# Substitutions in a minibinder against a bacterial GNAT acetyltransferase

The target was a bacterial acetyltransferase of the GNAT family: MLLEIESLLKEVDDEFIPSLSSLVNLAEYSQKLHKNATIFSNHDRGKLVALLAVYRTDTVNKVAYCPMLAVAKTHRSYGLGASLVRSAIELLKKTEFRIFRLEVYKTNLGVLAFYKKLGFSIESETESSVFLELNLDQNS

The starting design was a 66-residue minibinder: NPDVERLAEELFEMAREEGWEVVKYDRPNNIITFYDPEKDELEFYYIIYDEDEGRWRVGKIYYIFN

Structure prediction before any mutation:
Amino acid sequence: MLLEIESLLKEVDDEFIPSLSSLVNLAEYSQKLHKNATIFSNHDRGKLVALLAVYRTDTVNKVAYCPMLAVAKTHRSYGLGASLVRSAIELLKKTEFRIFRLEVYKTNLGVLAFYKKLGFSIESETESSVFLELNLDQNS
Amino acid sequence: NPDVERLAEELFEMAREEGWEVVKYDRPNNIITFYDPEKDELEFYYIIYDEDEGRWRVGKIYYIFN
């Protein structure tokens, strides 16, 4: 799994603006995800083609955080990203998390639209980023 | 869509054989969520049209707790 995570991140690296490798060491980042995150994954013919990482470590405030969603270029038209996020939402609700939070750089306008369509809303901004949240109220 | 409904029925038959419960069938998004009471785990399946193969097929979303 760790080597597969790193391979997928290398494949999609330059699609981030700024590129992912300009911000982090991909091997170290992949190891951090593999060690600390709940990983939702999809495989095609044994190859990892999509992943969503979710940190579920804030059990006090019940806030989950997505550091990474990546989908192989060959699998972009299938809606796998949305399927991964919707599956994570169901697990987070079952395990009583209250908020699902993530950061998107303002330069990634398509990514902003993607999460807004899934029901996320802007909670706050920095100079370069927006933070998006989804309320996971189990009773609504 | 008869192909999607056929694949969904196959998934329901599999779930019945495994003793899994249906949690949700998200028809607009073609996602079926089951619950495995023996493992206390969710099982996520999706149905998509595979343009390379020219047919509808089933896929599974895996997750690993850390």

The site combined a target strand, Thr38 to Asp44, with a helical face running from Tyr78 to Lys94. The binder paired its fifth strand with the target strand and laid its sheet against the helix, meeting the target's hydrophobic Phe40, Leu80, Leu84 and Leu91 and its charged Arg86, Glu90 and Lys94.

All structures and binding effects here were computed, so experiments might show something different. Each candidate was built on, and compared with, the best design so far, called the template.

## 1. Lys60 to Arg and Ile61 to Leu

Changing Lys60 to Arg and Ile61 to Leu reduced predicted binding. Lys60 had made a backbone hydrogen bond with target Asn42, while Ile61 sat among target Phe40, Ser83, Leu84 and Ser87. Leucine may have fitted that space less well, but the pose was uncertain and neither substitution was tested alone.

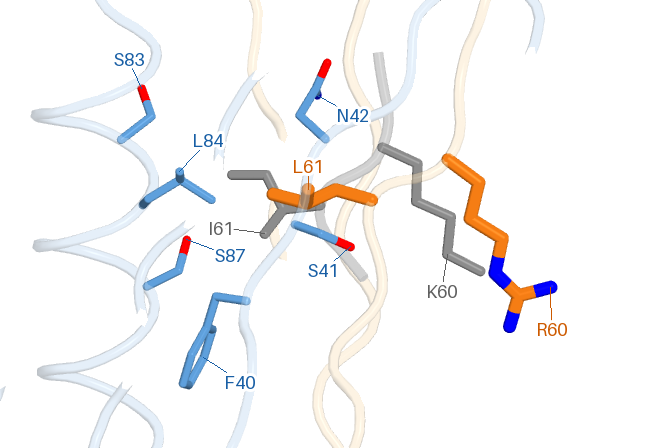
Lys60 to Arg and Ile61 to Leu near target Phe40, Asn42 and Leu84, with old side chains gray, new ones orange and target residues blue. The close-ups each come from a single predicted structure, whose polar contacts are dashed; a bond that most other predictions lack is treated as absent in the text.

## 2. Leu42 to Ile

Leu42 to Ile, in the binder's third strand, came out behind in the prediction. Leucine had rested against target Glu90, Leu91 and Lys94. No reliable pose emerged, but since both residues are hydrophobic and equal in size, shape probably mattered.

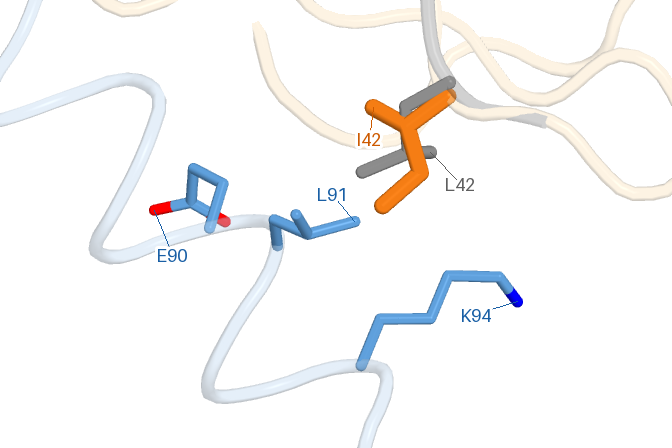
Leu42 to Ile beside target Glu90, Leu91 and Lys94.

## 3. Glu53 to Asp and Tyr62 to Leu

With Glu53 to Asp and Tyr62 to Leu, predicted binding was essentially unchanged, and the template stayed. Glu53 had formed a salt bridge from a loop to target Arg45, and Tyr62 had bonded backbone to backbone with target Ser41. Aspartate keeps the charge and leucine the backbone, which could explain the tolerance, although the new contacts were unresolved.

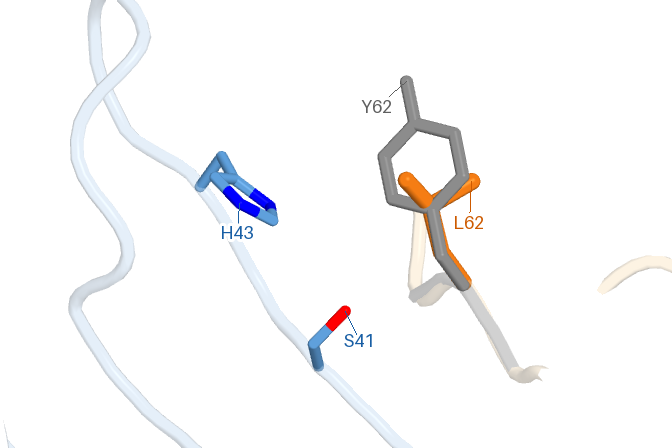
Tyr62 to Leu beside target Ser41 and His43.

## 4. Leu42 to Trp and Tyr63 to Phe

The modelled interaction got weaker with Leu42 to Trp and Tyr63 to Phe. Both original residues had touched target Leu91, and Tyr63, on the fifth strand, also met target Phe40. The candidate could not be placed reliably, leaving tryptophan's bulk and the missing hydroxyl as possible causes.

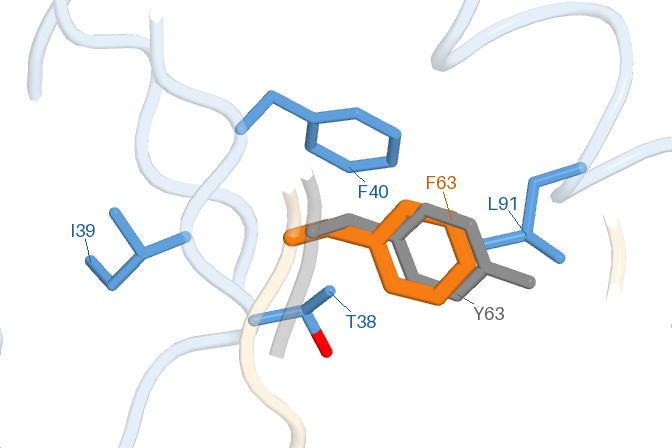
Tyr63 to Phe near target Thr38, Phe40 and Leu91.

## 5. Tyr63 to Phe and Phe65 to Val

Pairing Tyr63 to Phe with Phe65 to Val was predicted to weaken binding. Phe65, in the binder's tail, had covered target Thr38, Arg56 and Leu91. Valine offers less surface, but the pose was doubtful and the change at position 63 could equally have been responsible.

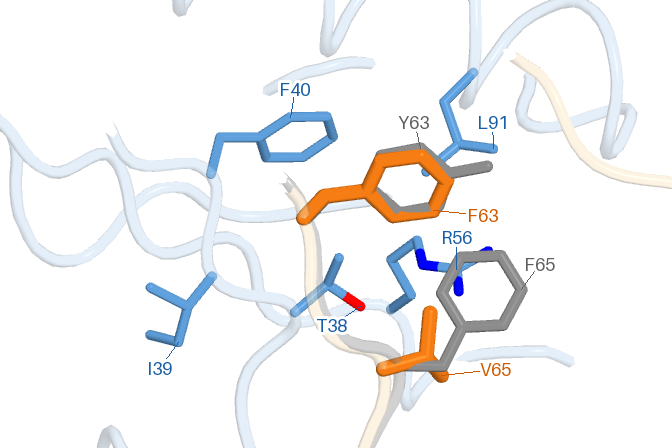
Tyr63 to Phe and Phe65 to Val near target Thr38, Phe40, Arg56 and Leu91.

## 6. Ile31 to Leu

Ile31 to Leu greatly improved predicted binding and gave the new template. This second-strand residue kept its contact with target Arg86 and gave up target Ser83, while binder Tyr63 gained target Thr38. Moving the branch away from the backbone may have let the sheet settle better, though the contacts hardly explained so large a gain.

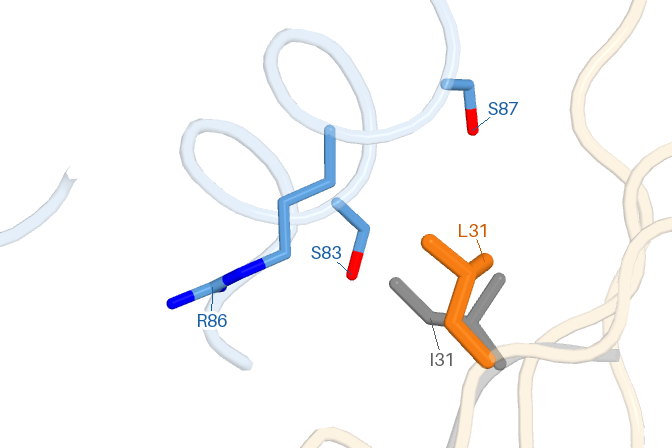
Ile31 to Leu beside target Ser83, Arg86 and Ser87.

## 7. Asp52 to Lys and Gly59 to Phe

Together, Asp52 to Lys and Gly59 to Phe were predicted to boost binding substantially, and both were carried forward. Loop residue 52 only grazed target Tyr78 in either form. On the fourth strand, where glycine had made no lasting contact, phenylalanine reached target Asn42, Asp44 and Leu80. Binder Tyr46 left target Asn42 for the helix, hydrogen bonding to the backbone of target Tyr78. Filling empty space with a ring seemed the likelier cause, but it was not isolated.

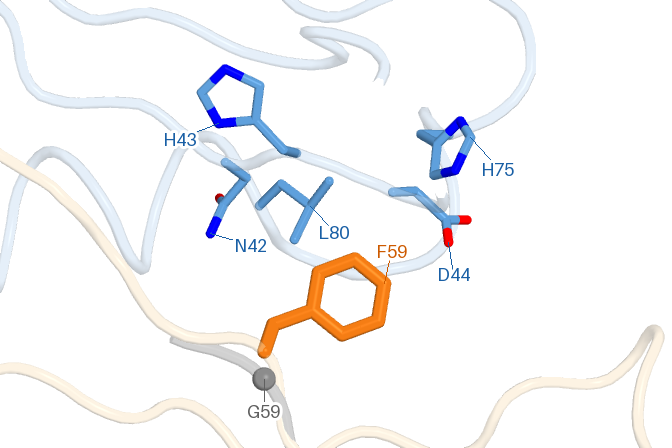
Gly59 to Phe among target Asn42, Asp44 and Leu80.

## 8. Lys24 to Ile

Lys24 to Ile came out far behind in the prediction. The first-strand lysine had formed a salt bridge with target Glu90, whereas the shorter, uncharged isoleucine found no steady partner. That charge pair was probably an important anchor.

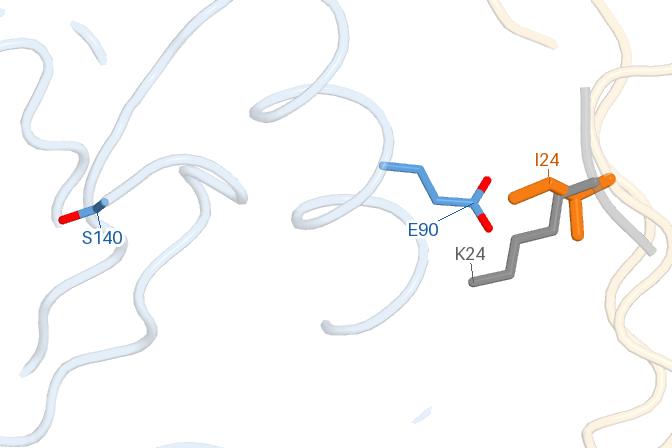
Lys24 to Ile with target Glu90 and Ser140.

## 9. Leu31 to Val and Asp50 to Leu

Predicted binding was sharply reduced by Leu31 to Val with Asp50 to Leu. Valine no longer reached target Arg86, although Leu50, on the third strand, leaned on target Tyr78. Binder Glu53 and Arg55 also approached like charges, target Asp44 and Arg45 respectively. Lost packing and repulsion may both have contributed.

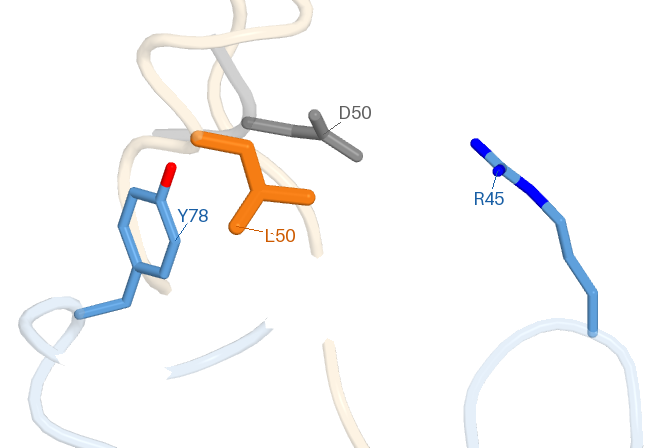
Asp50 to Leu near target Arg45 and Tyr78.

## 10. Glu53 to Gln and Phe59 to Ser

Glu53 to Gln with Phe59 to Ser made the modelled interaction much weaker. Neutral glutamine lost the salt bridge to target Arg45, and serine replaced the ring's broad packing with a hydrogen bond to target Asn42. That bond apparently could not cover the combined losses.

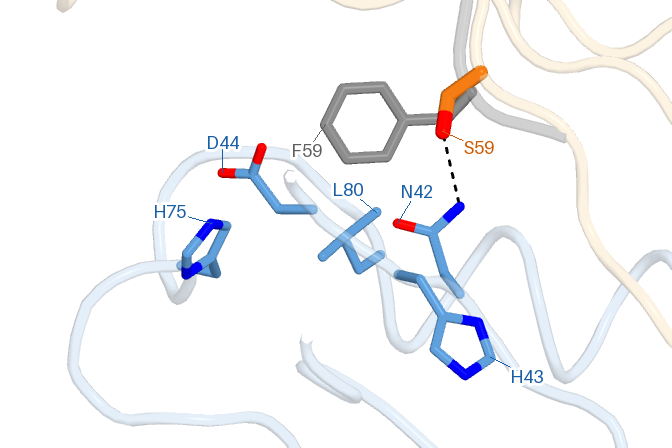
Phe59 to Ser among target Asn42, Asp44 and Leu80.

## 11. Glu51 to Ile

Glu51 to Ile was predicted to diminish binding. Either residue merely brushed target Tyr78, so the contacts offered no explanation. A hydrophobic, beta-branched side chain may simply have suited this binder loop poorly.

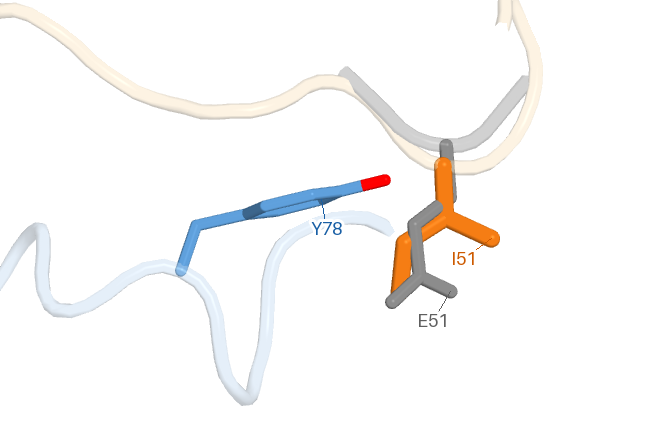
Glu51 to Ile near target Tyr78.

## 12. Ile48 to Ala

Ile48 to Ala came out ahead in the prediction and joined the template. The smaller third-strand residue still touched target Tyr78, and binder Asp50 and Phe59 now closed against that ring too, with Phe59 leaving target Asp44. Trimming one side chain seemed to make room for its neighbours.

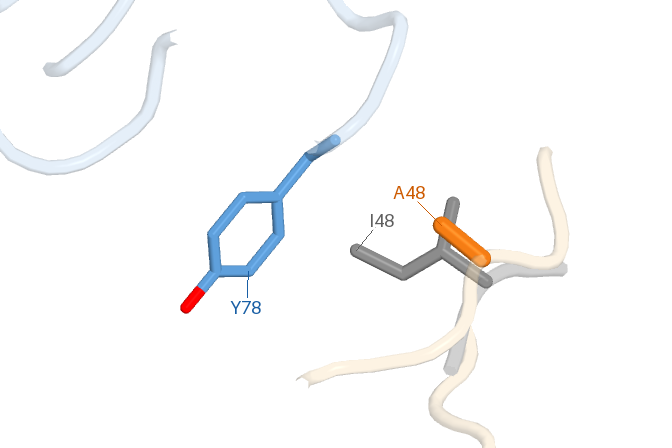
Ile48 to Ala beside target Tyr78.

## 13. Leu42 to Gln

With Leu42 to Gln, predicted binding was greatly reduced. No dependable pose was obtained, but a polar amide would plausibly be a poor match for target Leu91 and the aliphatic stems of target Glu90 and Lys94. Taken with the isoleucine and tryptophan candidates, this suggested a need for both leucine's shape and its hydrophobicity.

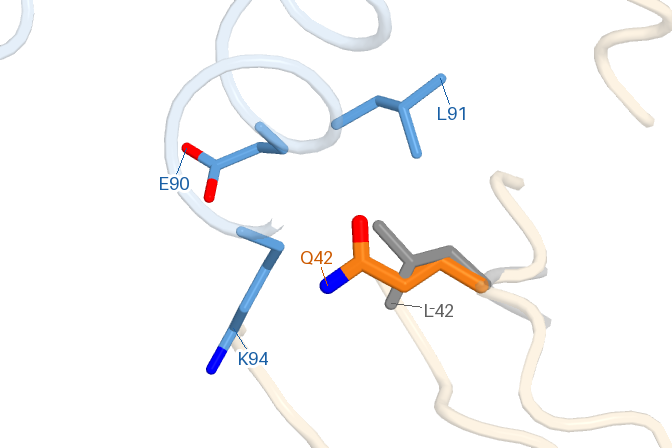
Leu42 to Gln, overlaid on the template's pose, beside target Glu90, Leu91 and Lys94.

## 14. Tyr46 to Asn and Lys60 to Glu

Tyr46 to Asn and Lys60 to Glu weakened the modelled interaction. From the third strand, tyrosine had spanned target Tyr78, Gly79, Leu80 and Ser83; asparagine held only Ser83, to which it hydrogen bonded. Glu60 made a backbone hydrogen bond with target Asn42, which lysine had by then scarcely touched. The lost ring may have outweighed this, though the charge reversal could also have hurt.

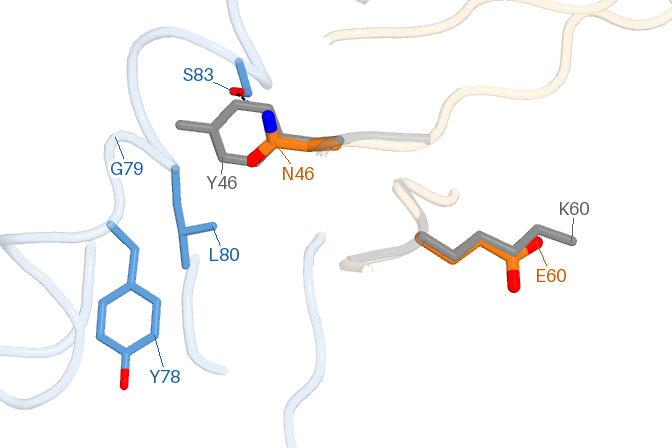
Tyr46 to Asn and Lys60 to Glu, with target Tyr78, Gly79, Leu80 and Ser83.

## 15. Asp50 to Ile and Tyr63 to Ala

The candidate carrying Asp50 to Ile and Tyr63 to Ala fell behind in the prediction. Isoleucine still lay against target Tyr78 but could not keep aspartate's hydrogen bond to it. Alanine retained target Phe40 while losing target Thr38 and Leu91. Either loss could have accounted for the result.

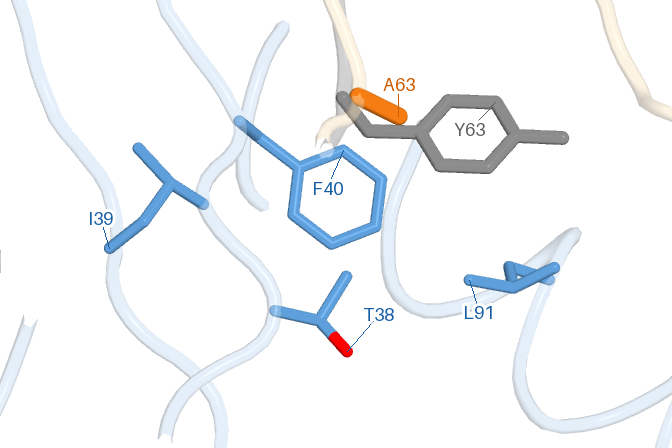
Tyr63 to Ala near target Thr38, Phe40 and Leu91.

## 16. Ile64 to Lys

Ile64 to Lys left predicted binding about the same and was not kept. Backbone pairing with target Ile39 persisted, while binder Tyr63 and Phe65 shifted some contacts. The position seemed to work mainly through its backbone.

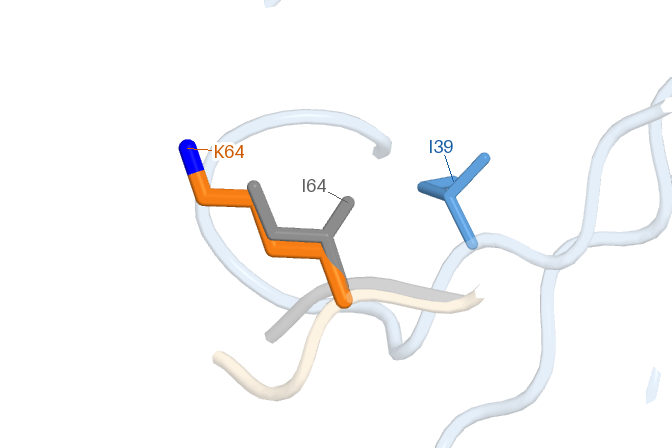
Ile64 to Lys beside target Ile39.

## The final design and what the target wants

Candidate 12 was the best overall, far ahead of the start in the prediction. It carried Ile31 to Leu, Ile48 to Ala, Asp52 to Lys and Gly59 to Phe.

Its sequence was: NPDVERLAEELFEMAREEGWEVVKYDRPNNLITFYDPEKDELEFYYIAYDEKEGRWRVFKIYYIFN

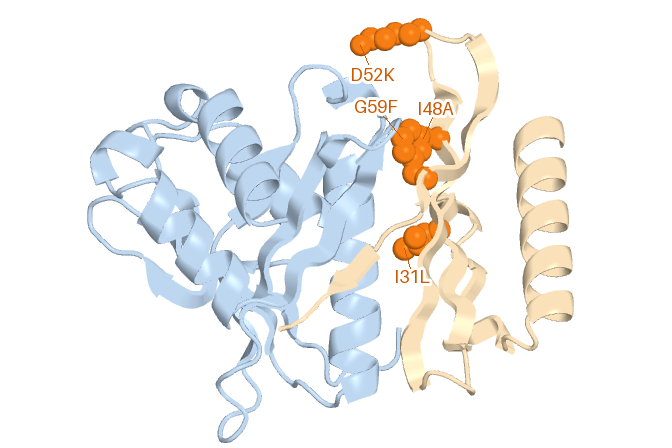
The final complex, with the target pale blue, the binder pale orange and side chains that differ from the start as orange spheres.

Along the target helix, the predictions favored leucine at binder positions 31 and 42, and Lys24 opposite target Glu90. Around target Tyr78 and Leu80, they favored a small residue at binder position 48. Binder Tyr46, Asp50 and Phe59 completed that patch, Tyr63 covered target Phe40 and Leu91, and an acidic residue at 53 faced target Arg45, although the support for these five came from paired substitutions. Binder positions 62 and 64 paired with the target strand through their backbones and appeared more permissive.

The predictions argued against removing the binder's charge at 24, putting beta-branched residues at 31, 42 or 51, or making 42 polar. With less certainty, they also disfavored hydrophobic replacements for Asp50 and shrinking the aromatic side chains at 46, 59, 63 and 65.